The target was an HTH luxR-type domain-containing protein from Actinomycetes.

Target sequence: MASEIREHQVLRAVEFGLAGLLHRRDAGFEQIARAVVAAASGRAELPGAVTRRLLDQLRAVQRDVLGPRGLTVSGFTERELEVLRLLADGLDTAEVALKLNYSQRTVKNIIYGVMTRFGLRNRTHAVAYAIRGGAL

Starting nanobody, numbered sequentially along the chain: QVQLVESGGGLVQAGGSLRLSCTASGRTFSLLSMAWFRQAPGKEREFLATVVLRTGRTYYMDSVKGRFTISRDKGKNTVYLQMDSLKPEDTAVYYCTARDRFDLDVRYWGQGTQVTVSS

The two are predicted to dock like this:
Amino acid sequence: MASEIREHQVLRAVEFGLAGLLHRRDAGFEQIARAVVAAASGRAELPGAVTRRLLDQLRAVQRDVLGPRGLTVSGFTERELEVLRLLADGLDTAEVALKLNYSQRTVKNIIYGVMTRFGLRNRTHAVAYAIRGGAL
Amino acid sequence: QVQLVESGGGLVQAGGSLRLSCTASGRTFSLLSMAWFRQAPGKEREFLATVVLRTGRTYYMDSVKGRFTISRDKGKNTVYLQMDSLKPEDTAVYYCTARDRFDLDVRYWGQGTQVTVSS
């Protein structure tokens, strides 16, 4: 049961990190996804070759897609993650601004940007979305 | 549906200490964190410190860091604010607050307790 929770988190991380490549129908991608699921559930060991391919793909995504856009593998910028972590701990925008030495306007713009980019209704939804995606 | 009751306020001389406490009752399962604010006469409410109830993680404003300590009783719905090296400018009404876990726009407030620091 604990491996099912980790399996879900691993699958979300793979899908999230690969979303910008639009190669979901690649036979290699599906094979990797099945191997990761089997390994996470304890049904099989993750083969070394599959492990190497996953690491190479993650490095390529980081180098070619995420890095130039300022994104982490979670799909959020570091500034967005700083703000989201504090919101998740119950701080409001004024408190976040003071803690991070930002203006309140900057914090609000960061939150608005996250909500707009992911189609989220409010900051509670944004925090929940980030938690479900494994970023927090 | 959540009630917060502060205690421990009063009159103290500069350089002294006070310990404030706050007990939450009602739907306390819904609480994410508890925090202390204060409001001096003619001034805006000022955030001081917070503690996340599940993890114990704390955050302090720089103005009180090192002099004030927020803490909680594990397994109880009580938080404390230990205030040391008090100064006349710490004179204010101190409020216990709590953040709702399920709606981050909701904050519950206690009635406040007066702290007066004399020279």

Every structure and binding outcome here came from computation, and nothing was measured.

## Variant 1

V52K/L104D/D105Y changed CDR2 and CDR3 of the starting binder. V52 had rested against target D89. L104 had packed on target T124 and V127 and hydrogen-bonded through its backbone to R123 and T124, while D105 had formed a salt bridge with R123. Predicted binding was far weaker, and no reliable pose emerged. Losing both nonpolar packing and a salt bridge may explain this, though the substitutions could not be separated.

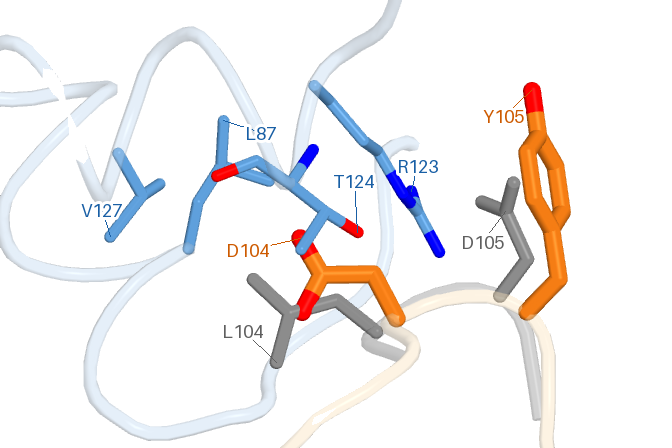
L104D/D105Y overlaid on the earlier pose near target R123, T124 and V127, with old side chains gray, new ones orange and target residues blue. Only one of the repeated predictions is pictured each time, with dashes for its possible hydrogen bonds; the text counts only contacts that most of the models share.

## Variant 2

R107Y replaced a CDR3 arginine that had formed salt bridges with target D92 and E95. The variant was expected to be a much weaker binder and could not be placed with confidence. A neutral ring probably could not stand in for the positive charge facing this acidic patch.

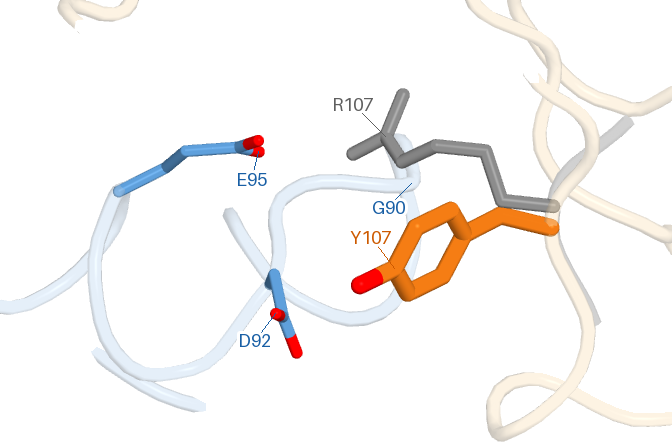
R107Y beside target G90, D92 and E95.

## Variant 3

S33Q/T50S/R107M altered CDR1 S33, which had grazed target D89 and G90, CDR2 T50, which had grazed target L91, and the salt-bridging R107. The combination was computed to be highly unfavorable, leaving the binding mode uncertain. The missing charge at 107 was again a plausible cause, but the other substitutions may have contributed.

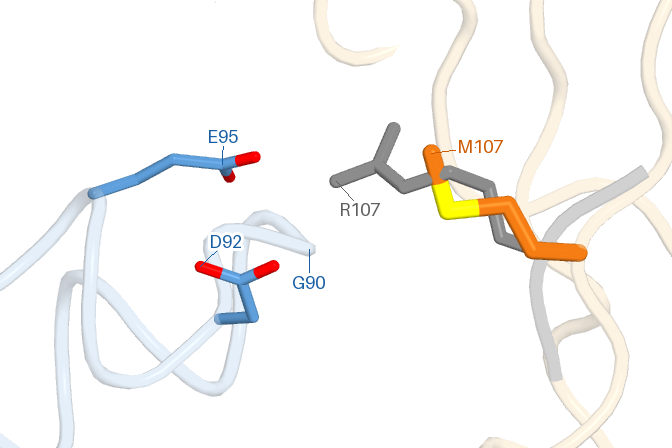
R107M overlaid on the earlier pose near target G90, D92 and E95.

## Variant 4

L32Y/R99W put aromatic rings in CDR1 and CDR3. L32 had packed against target D89. R99 had lain against target G90 and hydrogen-bonded to its backbone, close to the like-charged R123. The pair was predicted to diminish binding sharply, and no trustworthy complex resulted. Either ring may have been too bulky beside this stretch of the target.

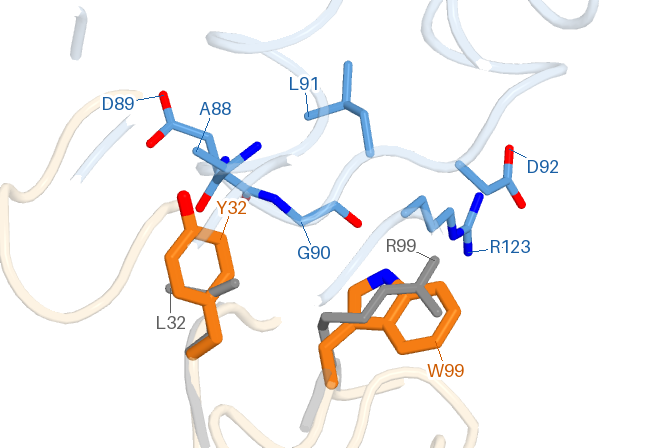
L32Y/R99W overlaid on the earlier pose near target A88 to D92 and R123.

## Variant 5

Y59F removed the hydroxyl from a CDR2 tyrosine that had packed on target L86, D89 and L91 and hydrogen-bonded to D89. This was a far poorer predicted binder, with no dependable pose. Keeping the ring while leaving D89 without a replacement polar partner was the likely problem.

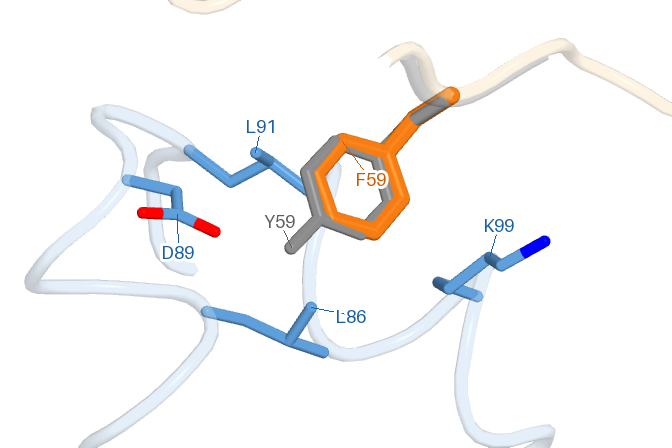
Y59F overlaid on the earlier pose near target L86, D89, L91 and K99.

## Variant 6

R99D/R107H changed the CDR3 arginines that had contacted target G90 and the D92/E95 patch, respectively. Predicted binding became much weaker, and the model settled on no convincing arrangement. Aspartate might have suited nearby target R123, but it probably repelled D92, and a mostly neutral histidine would have offered little compensation.

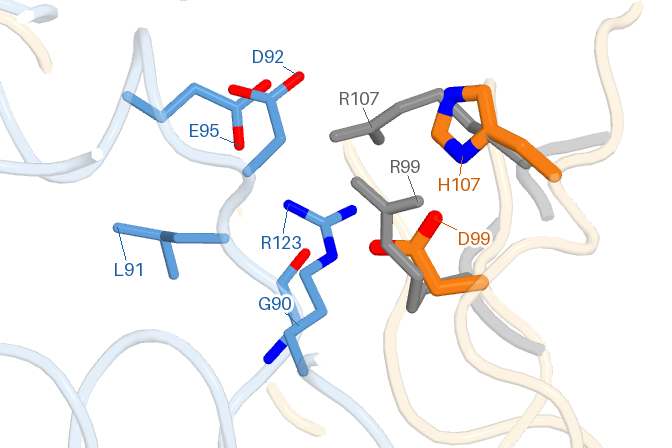
R99D/R107H overlaid on the earlier pose near target G90, D92, E95 and R123.

## Variant 7

L32R put a positive charge in CDR1 where leucine had packed against the acidic target D89. The substitution was computed to be strongly unfavorable, and its pose was unreliable. The contacts gave no clear explanation, although arginine, like tyrosine earlier, may have been too large here.

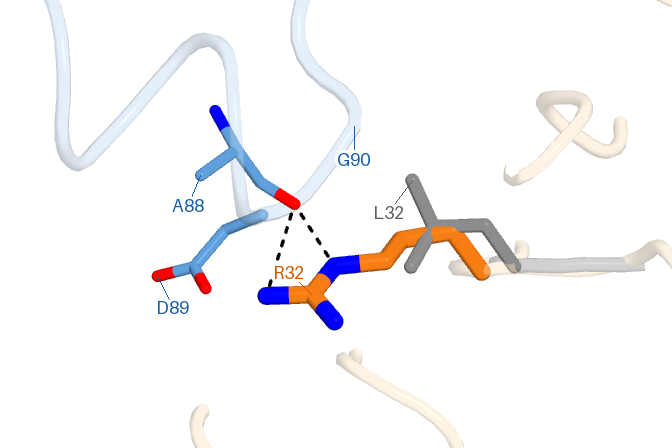
L32R beside target A88, D89 and G90.

## Variant 8

Y59K exchanged the tyrosine lying across target L86, D89 and L91 for a flexible, charged side chain. The result was expected to be a far weaker binder and lacked a credible pose. Lysine could in principle have paired with D89, but may have been ill-suited to the neighboring leucines and the target's own K99.

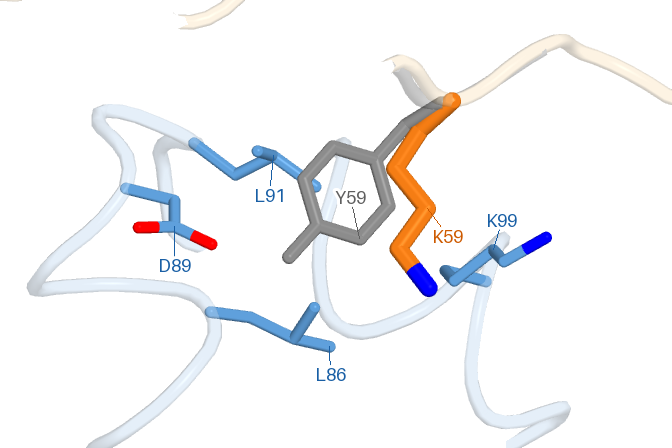
Y59K overlaid on the earlier pose near target L86, D89, L91 and K99.

## Variant 9

R99K kept the positive charge at the CDR3 position that had packed on target G90 and hydrogen-bonded to its backbone. Predicted binding was stronger, and this variant replaced the starting design as the running best. The lysine still lay against G90 and near R123, but now formed a salt bridge with target D92. Binder R107 took over the bond to the G90 backbone, so the gain probably came from adding a charge pair while preserving that interaction.

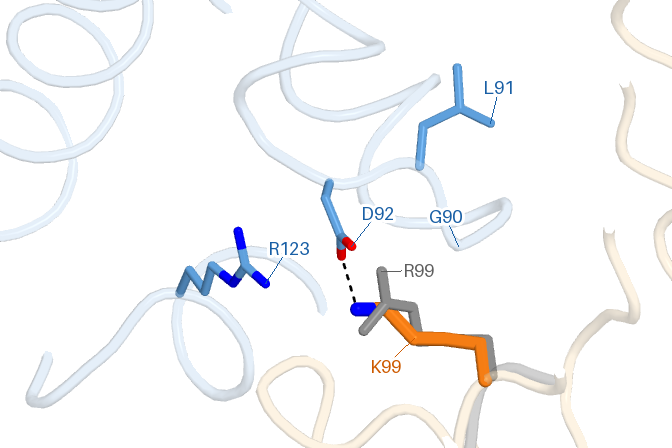
R99K beside target G90, L91, D92 and R123.

## Variant 10

S33A/L53W was made on the R99K design. S33 had only brushed target D89 and G90, and CDR2 L53 had made no consistent contact. The pair was predicted to boost binding and joined the running best. A33 still only brushed the target and W53 made no lasting contact, but binder T50 now packed on target L91. The benefit may have been an indirect settling of the loops, attributable to neither substitution individually.

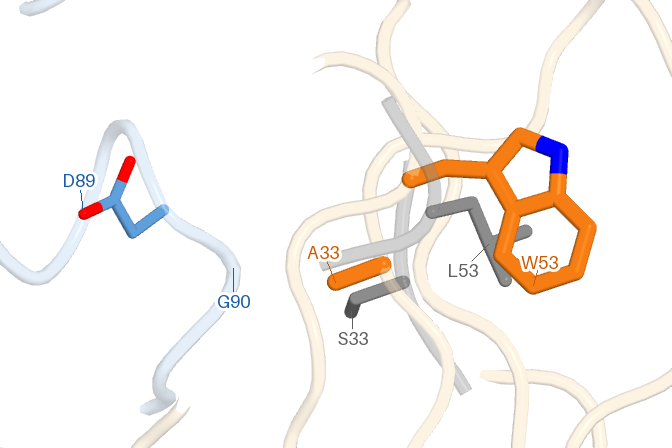
S33A/L53W with target D89 and G90.

## Variant 11

R54S/Y59T shortened CDR2 R54, which had no regular target partner, and Y59, which had packed on target L86, D89 and L91 and bonded to D89. Predicted binding was about the same, so the running best stood. T59 only skimmed target L86, D89 and K99, and binder L32 lost its packing on D89 and G90. However, binder F47 now packed on L91, and T50 hydrogen-bonded to the D89 backbone. Unlike phenylalanine or lysine in the starting design, the small threonine may have let its neighbors move in and compensate.

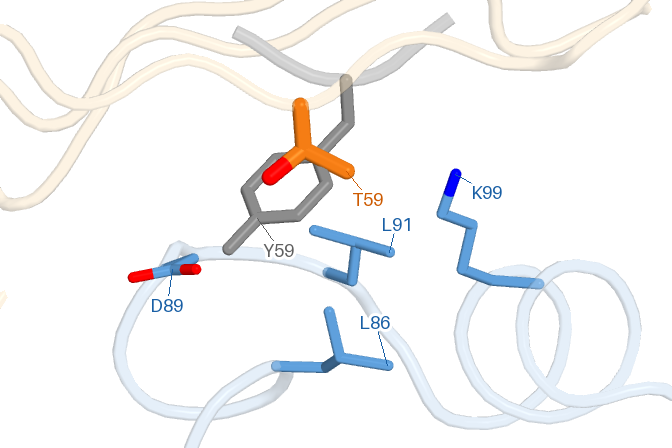
Y59T beside target L86, D89, L91 and K99.

## Variant 12

F102M replaced a CDR3 phenylalanine that had made only glancing contact with target T124. The substitution was computed to be roughly neutral and was not kept. Methionine touched T124 just as lightly, suggesting a peripheral position. Binder R107 regained a salt bridge with target E95, without evident benefit.

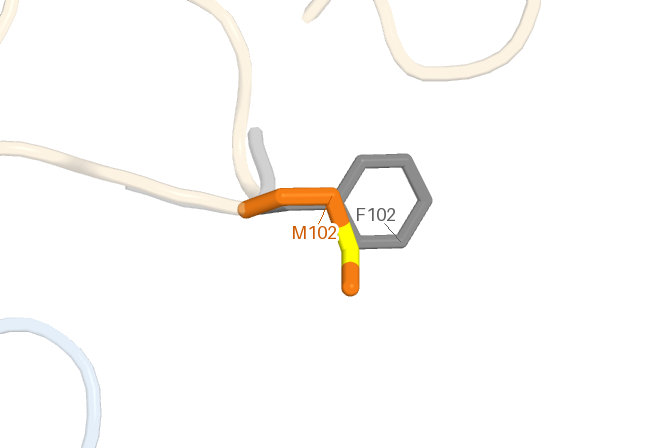
F102M, with no target residue close enough to be drawn.

## Variant 13

V52I/R57M/L104I changed V52, which had rested on target D89, CDR2 R57, which had formed a salt bridge with D89, and L104, which had lain against target R123, T124 and V127. The variant was a much poorer predicted binder than the running best, with no well-defined pose. Losing the salt bridge was one plausible cause, and a poor fit of either isoleucine was another.

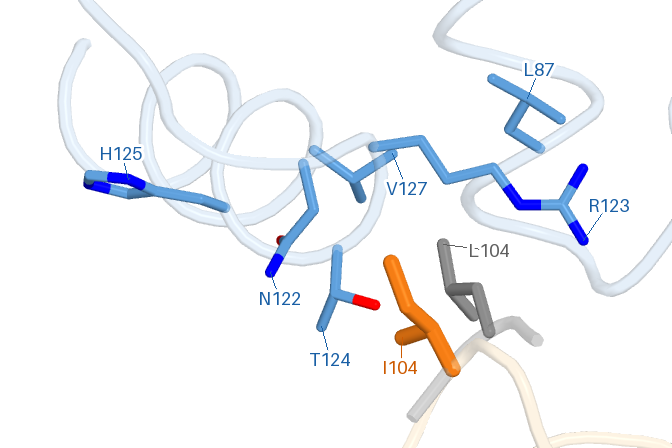
L104I overlaid on the earlier pose near target R123, T124 and V127.

## Variant 14

V52N/Y59T/F102M combined two previously tried substitutions with an amide in place of the valine packed against target D89. Y59 had contacted target L86, D89 and L91, and F102 had grazed T124. The design was expected to be a stronger binder and became the running best.

N52 hydrogen-bonded to target D89 and the A88 backbone, T59 packed on target K99, and M102 stayed marginal. The changes around binder F47, T50 and L32 seen in variant 11 recurred, and A33 now packed on D89. Since Y59T (alongside R54S) and F102M had made little difference earlier, asparagine's hydrogen bonds were the likeliest source of the gain, although V52N was never tried alone.

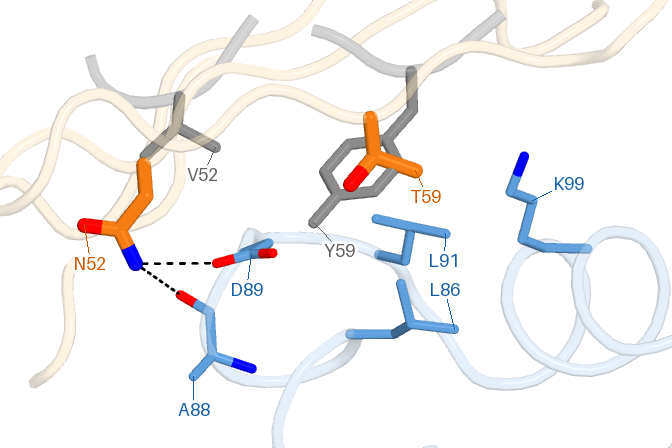
V52N/Y59T beside target L86, A88, D89, L91 and K99.

## Variant 15

R57H/K99R/D105E altered the binder's salt bridges to target D89, D92 and R123, respectively. R57 had also packed on target R85. The substitutions were predicted to diminish binding and were dropped. H57 kept only a hydrogen bond to D89, while R99 bonded to the G90 backbone again instead of pairing with D92. E105 still paired with R123. The lost salt bridges probably outweighed new contacts from binder T59 to target L86 and from binder R107 to target E95.

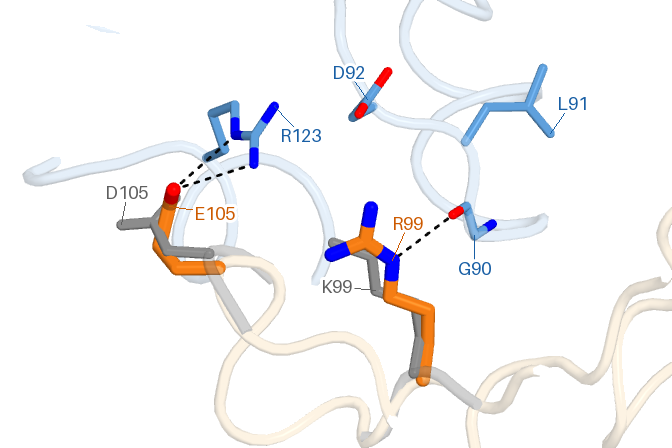
K99R/D105E beside target G90, L91, D92 and R123.

## Final design and target preferences

Variant 14 was the overall best. It carried S33A/V52N/L53W/Y59T/R99K/F102M and had a confidently modelled interface, with far stronger predicted binding than the start.

Final sequence: QVQLVESGGGLVQAGGSLRLSCTASGRTFSLLAMAWFRQAPGKEREFLATVNWRTGRTTYMDSVKGRFTISRDKGKNTVYLQMDSLKPEDTAVYYCTAKDRMDLDVRYWGQGTQVTVSS

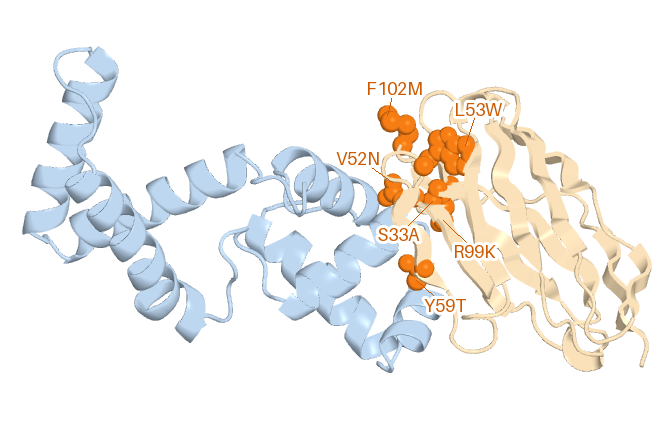
The final complex, with the target pale blue, the binder pale orange and the substituted side chains as orange spheres.

The predictions favored polar and positive partners for the target's stretch from A88 to D92. Binder T50, N52 and R57 engaged D89, while lysine at binder position 99 and arginine at 107 paired with D92. Lysine did better than arginine at 99, despite the nearby target R123.

On one flank, binder L104 packed on target R123, T124 and V127, and the acidic D105 paired with R123, though both were only ever changed in combinations. On the other, binder framework residues F37, F47 and M61 together covered target L91, E95, L98 and K99, and the backbone of binder Y60 bonded to target K99.

The predictions argued against removing the charge at binder 107 or placing arginine at 32, and, less directly, against losing R57 or putting tryptophan or aspartate at 99. Position 59 accepted tyrosine or, in later designs, a small threonine, whereas phenylalanine and lysine were strongly disfavored in the starting design.